# Shaping a minibinder against adenylate kinase

A histidine stood out at this site on adenylate kinase from Bacillaceae. Set in a helix near a stretch of hydrophobic side chains, its ring offered both a flat face for packing and nitrogens for hydrogen bonds.

The target sequence was: MSVNIPKLLIVGKLRAGKSEVANHLRFVHGFEEIAFGSMLKYHADRIFPHSGNGKPRALYQQFGELCRQIDPLVWVKHAEFSLNMALDSRATVGVVISDGRQPHEIEWARANGFVIVRVSAPEELRLARAKAAGDNFTEADLTHDTEQHVDGFAVDFEIVNDGSLAELEAKVDEVVATIKGAM

The starting 66-residue minibinder was: MTEEELIATGKFTPTEAEMFLGVKDARAEYAEGVKNTEPDSAAGRYNRLNFDTFDGGYNYFEKKLQ

All structures and binding changes here were computed predictions, and none was confirmed by measurement.

That histidine was His43. The binder met it with Tyr30 from helix 2 and with Asn50 and Phe54 from helix 3. Helix 2 also reached the target's Arg46, Phe48, Gln62 and Phe63, while helix 3 lay across target residues from Leu66 to Met85. Each round made one edit to the parent, meaning the best design so far.

## Arg45Lys

Arg45Lys, in helix 3, likely made the binder looser than its parent. Arginine and lysine alike only grazed the target's Phe81. Elsewhere, the binder's Met19 shifted from target Gln62 to Leu66, and its Phe54 left target Phe63, but the contacts at the edited position did not explain the loss.

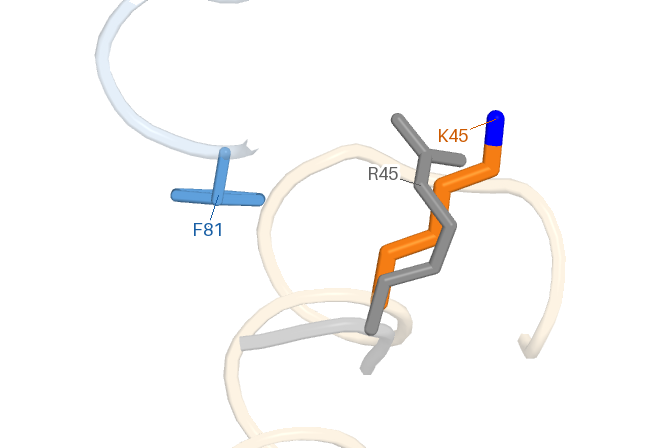
Arg45Lys beside target Phe81, with the old side chain in gray, the new one in orange and the target in blue. These views use one predicted model apiece and draw its polar contacts as dashes; the discussion ignores those that don't recur across predictions.

## Tyr30Arg

For Tyr30Arg, the model expected binding to fall sharply. The tyrosine had rested against the target's His43 and hydrogen-bonded to its Arg46, whereas the variant could not be placed reliably. Removing an aromatic ring and bringing a positive charge near another arginine may both have hurt.

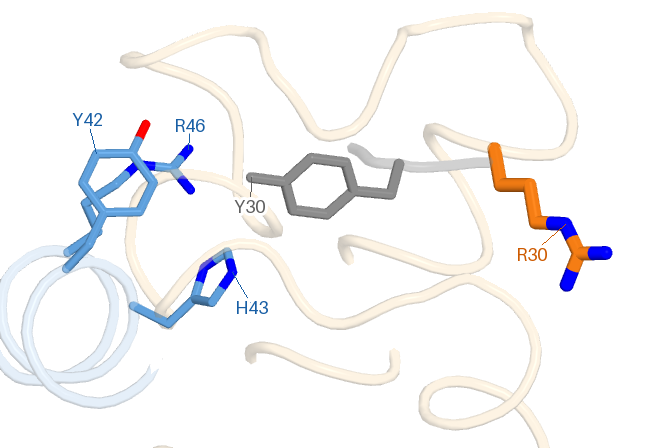
Tyr30Arg laid onto the parent's pose, with target Tyr42, His43 and Arg46.

## Asn50Ser

The Asn50Ser variant looked, in prediction, like a worse binder than the parent. Asparagine had hydrogen-bonded to the target's His43, while serine only brushed that ring and nearby His78. The shorter side chain probably could not reach its partner, and new packing between binder Tyr30 and target Arg46 did not compensate.

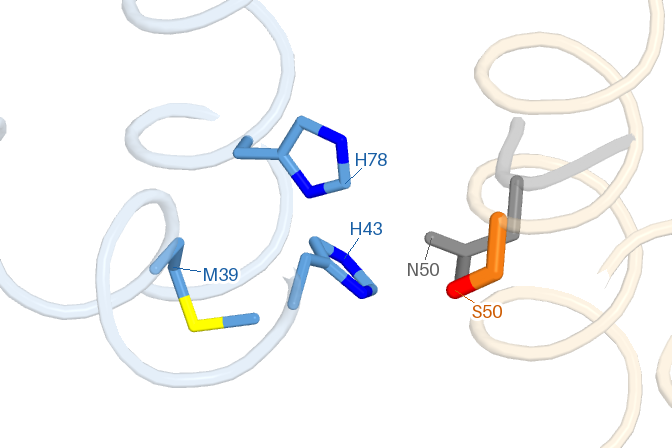
Asn50Ser with target Met39, His43 and His78.

## Asn50Leu

Asn50Leu was also predicted to loosen binding. Leucine did lie against the target's His43 and His78, but its side chain could not form a hydrogen bond. The binder's Tyr30 also lost its bond to target Arg46. Together with serine, this suggested that the position needed polarity as well as reach.

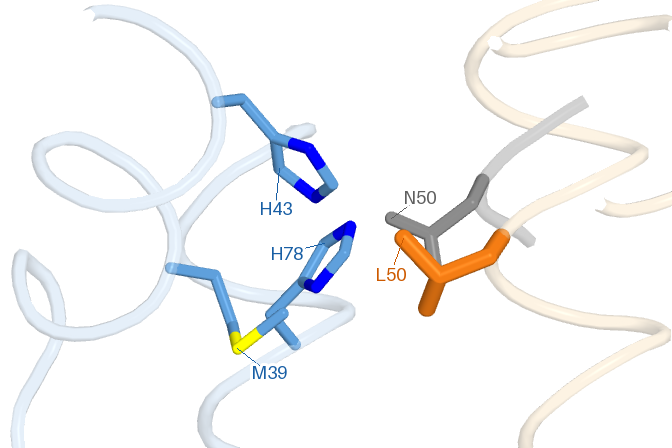
Asn50Leu with target Met39, His43 and His78.

## Leu49Met

For Leu49Met, the model expected a steep drop in binding. From helix 3, leucine had nestled against the target's Lys77, His78 and Phe81. With methionine, no dependable complex emerged. Hydrophobicity alone was apparently insufficient, perhaps because a flexible, unbranched chain fitted that surface poorly.

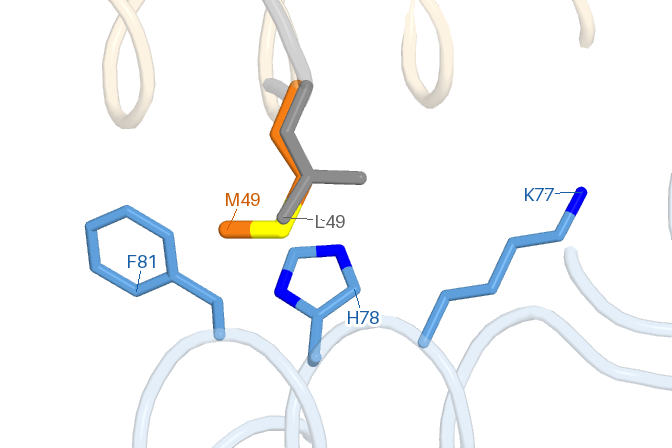
Leu49Met with target Lys77, His78 and Phe81.

## Leu49Thr

The Leu49Thr variant looked like a far worse binder in the model, and its placement was also uncertain. Threonine, shorter and more polar, probably could not cover the surface that leucine had. The starting design remained the parent.

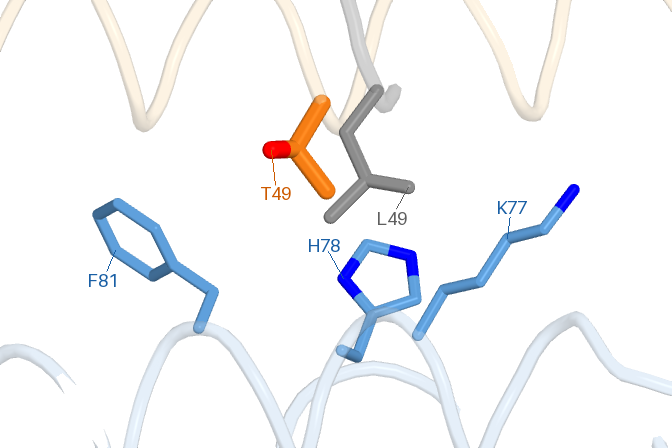
Leu49Thr with target Lys77, His78 and Phe81.

## Ala26Leu

Ala26Leu, in helix 2, was predicted to make the binder tighter. Alanine had made no consistent contact, whereas leucine reached the target's His43 and Ile47. Among the surrounding shifts, binder Tyr30 gained a hydrogen bond to His43, and binder Phe54 drew away from target Ile47 and Phe63. The larger hydrophobic side chain plausibly filled unused space, and this variant became the parent.

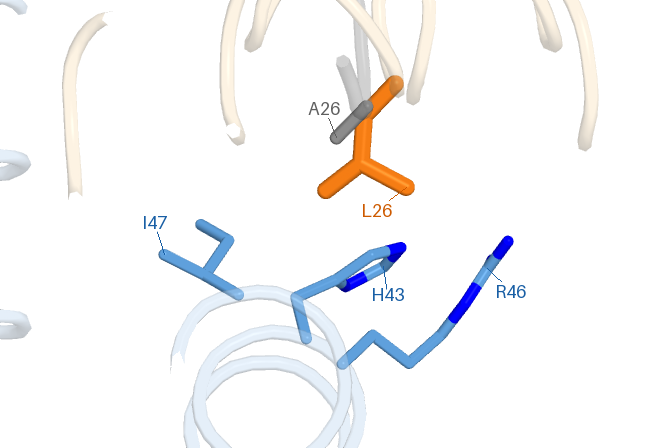
Ala26Leu with target His43, Arg46 and Ile47.

## Val23Leu

For Val23Leu, the model expected binding to hold. This helix 2 valine had skimmed the target's Ile47, and leucine extended that light touch to Phe63 and Leu66 without settling against them. Binder Phe54 regained target Phe63, but with no clear benefit overall, valine stayed.

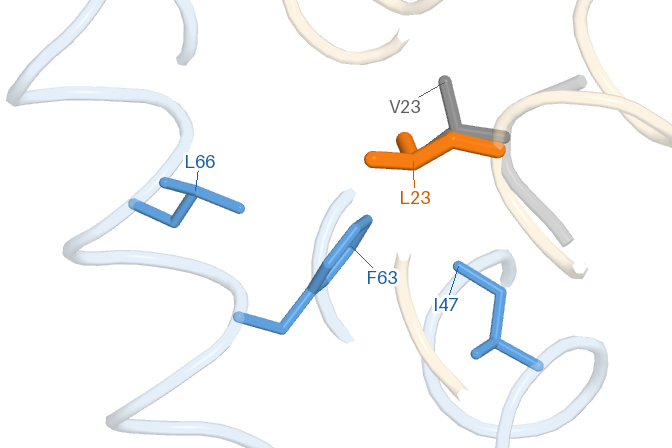
Val23Leu with target Ile47, Phe63 and Leu66.

## Gly57Ile

The modelled Gly57Ile variant looked like neither a better nor a worse binder. Glycine, in helix 3, had scarcely met the target's Ile70, while isoleucine pressed against both Cys67 and Ile70. Added hydrophobic contact was evidently not enough here, and the edit was set aside.

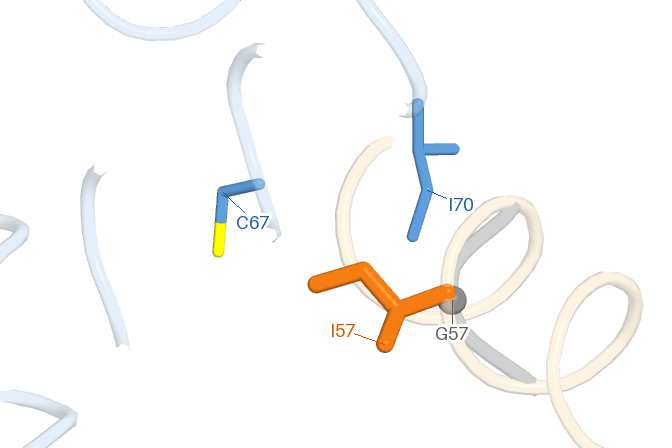
Gly57Ile with target Cys67 and Ile70.

## Thr15Ser

Thr15Ser tightened the predicted binding. Near the start of helix 2, threonine had leaned on the target's Phe48, and serine instead hydrogen-bonded to its Gln62. Binder Met19 recovered its packing with Gln62, as did binder Phe54 with target Phe63. Shedding a methyl group may have let this end of the helix sit more comfortably. The edit joined Ala26Leu in the parent.

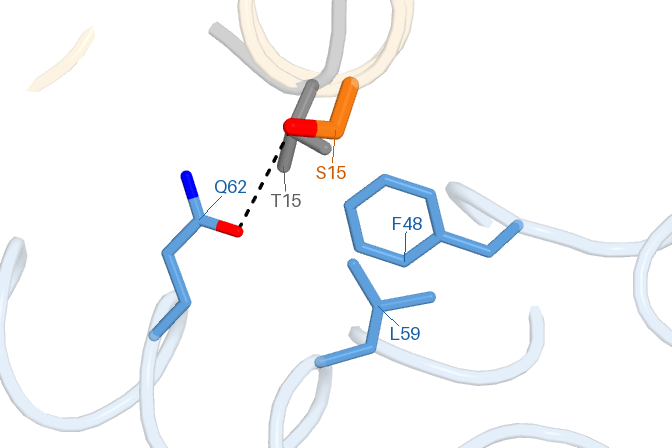
Thr15Ser with target Phe48, Leu59 and Gln62.

## Thr53Met

For Thr53Met, the model expected little change in binding. Threonine, in helix 3, had touched the target's Val74 and hydrogen-bonded to its His78. Methionine gave up that bond and spread over target His43, Cys67, Val74, Trp75 and His78. Meanwhile, His43 lost its packing with binder Leu26 and its hydrogen bond with binder Tyr30. Gains and losses may have cancelled, and threonine stayed.

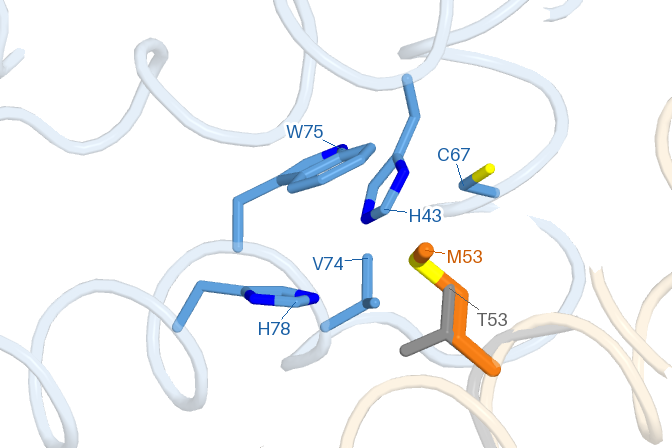
Thr53Met with target His43, Cys67, Val74, Trp75 and His78.

## Gly57Pro

The Gly57Pro variant looked, by prediction, like a better binder than the parent. Where glycine had offered almost nothing, proline fitted against the target's Leu66, Cys67 and Ile70. The binder's Thr53 also gained target Trp75, and its Leu26 moved from target His43 to Arg46. In exchange, binder Tyr30 lost its bond to His43, and binder Tyr60 left Ile70.

Proline often disrupts helices, so why might it have helped when isoleucine had not? Perhaps its compact ring suited the patch better, or its constrained backbone adjusted how the helix lay. The edit was carried forward.

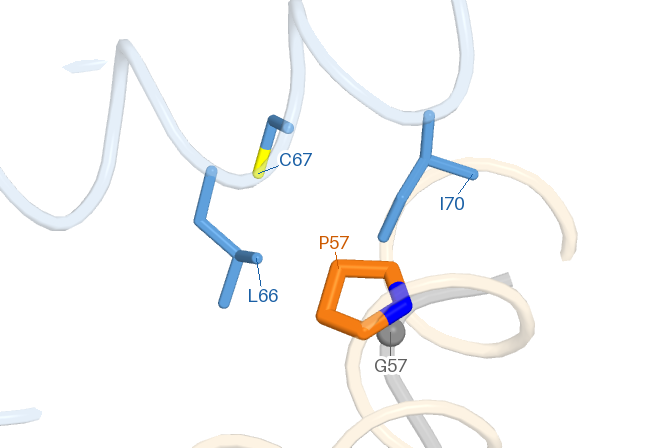
Gly57Pro with target Leu66, Cys67 and Ile70.

## Phe61Leu

Phe61Leu left the predicted binding neither tighter nor looser. Late in helix 3, either side chain covered the target's Leu66, so an aromatic ring seemed unnecessary. The bond from binder Ser15 to target Gln62, which had faded in the parent, reappeared. Phenylalanine was retained.

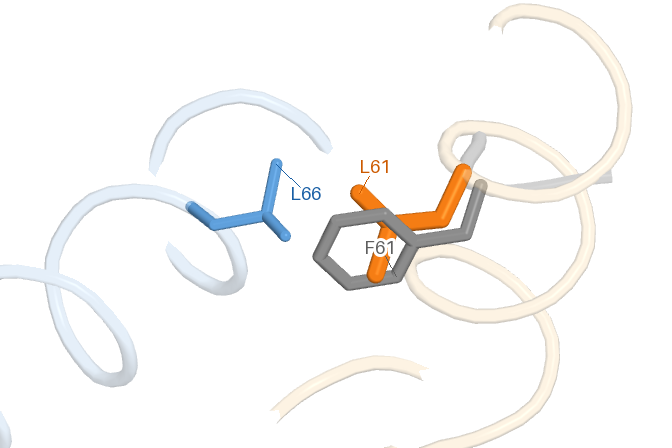
Phe61Leu with target Leu66.

## Val23Met

For Val23Met, the model expected binding to stay level. Valine had only just reached the target's Ile47 and Phe63, whereas methionine sat firmly against Phe63 and Leu66. The binder's Ser15 and Tyr30 also recovered their bonds to target Gln62 and His43, respectively. The contacts did not explain why this brought no gain, and the parent stood.

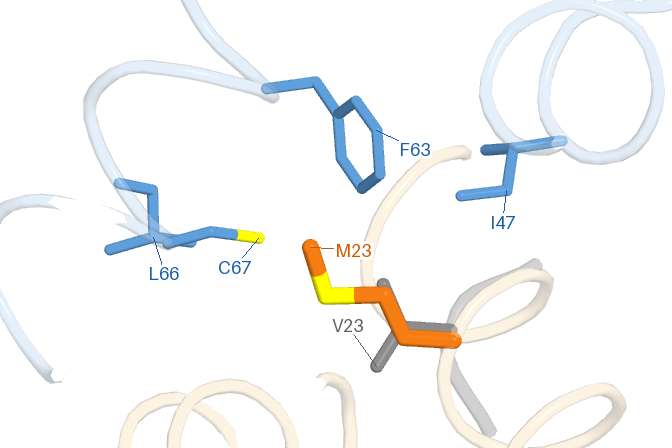
Val23Met with target Ile47, Phe63, Leu66 and Cys67.

## Glu16Ser

The Glu16Ser variant looked no better and no worse in computed binding. Glutamate, in helix 2, had made glancing contact with the target's Gln62, and serine made no lasting contact at all. The position seemed peripheral, and the edit was not kept.

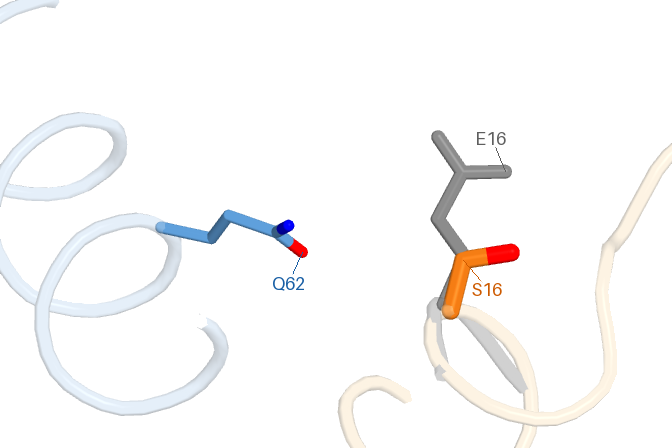
Glu16Ser with target Gln62.

## Leu49Gln

Leu49Gln was predicted to make the binder looser. Glutamine hydrogen-bonded to the target's His78 and to the backbone of its Lys77. It still rested on His78, but leucine's packing against Lys77 and Phe81 was gone. The new bonds probably did not repay that loss and the cost of taking an amide out of water, so leucine stayed.

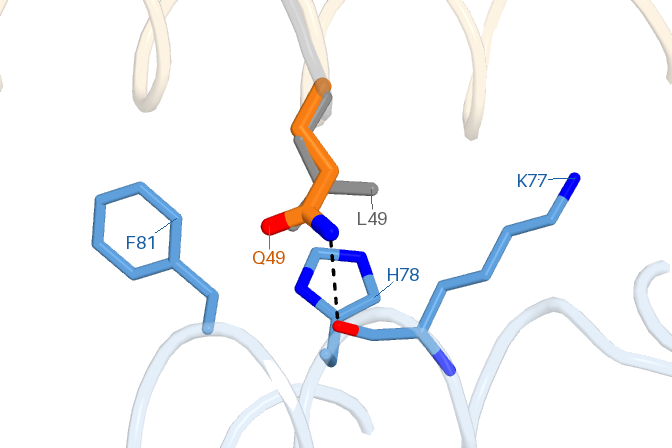
Leu49Gln with target Lys77, His78 and Phe81.

## Arg45Ala

For Arg45Ala, the model expected binding to hold steady. Alanine, like arginine, made only faint contact with the target's Phe81. The long, charged side chain thus appeared dispensable in this parent, which left the earlier lysine result unexplained. The edit was not adopted.

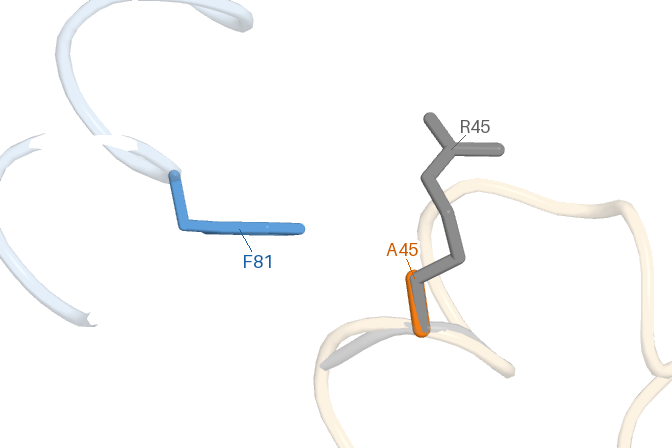
Arg45Ala with target Phe81.

## Phe54Lys

The Phe54Lys variant looked like a much worse binder in the model. Phenylalanine had lain against the target's His43 and Phe63, and with lysine there was no trustworthy bound arrangement to inspect. A charged chain was probably a poor substitute for a ring in these aromatic surroundings.

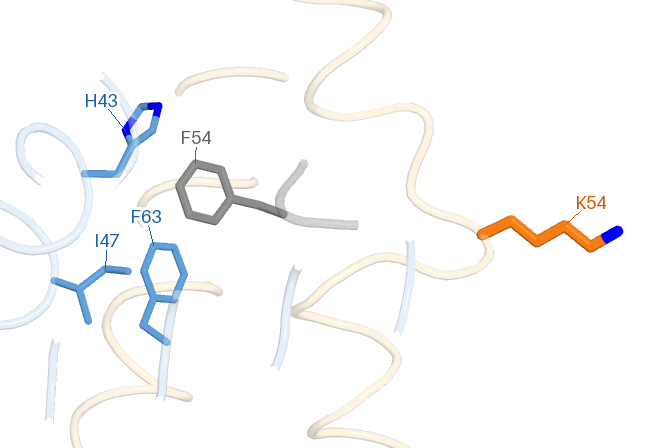
Phe54Lys laid onto the parent's pose, with target His43, Ile47 and Phe63.

## Ala26Leu, Thr15Ser and Gly57Pro together

The best design carried these three edits, and its predicted binding was far better than that of the start, with a confidently modelled interface.

Its sequence was: MTEEELIATGKFTPSEAEMFLGVKDLRAEYAEGVKNTEPDSAAGRYNRLNFDTFDGPYNYFEKKLQ

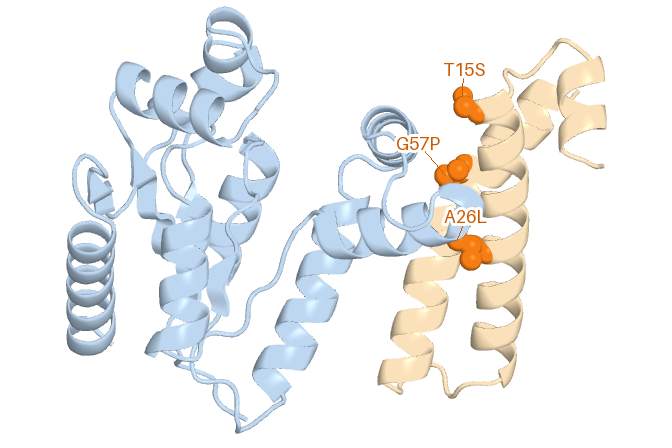
The whole final complex, with the target in pale blue, the binder in pale orange and the side chains from Thr15Ser, Ala26Leu and Gly57Pro as orange spheres.

So what did this target want? Around its His43, the predictions favored aromatic rings at binder positions 30 and 54 and a hydrogen-bonding asparagine at 50. Against its Lys77, His78 and Phe81, they favored leucine at binder position 49 over methionine, threonine or glutamine, apparently for both shape and hydrophobicity.

They also favored leucine at binder position 26 beside target Ile47, proline at 57 against target Leu66, Cys67 and Ile70, and a small serine at 15, although its bond to target Gln62 came and went. Binder positions 16, 23, 53 and 61 tolerated the alternatives tried without improving.

The predictions argued against replacing the central aromatics with positive charges, or trading the leucine's packing at position 49 for polar bonds. Extra contact alone was a poor guide, since several larger side chains touched more of the target and left the predicted binding where it was.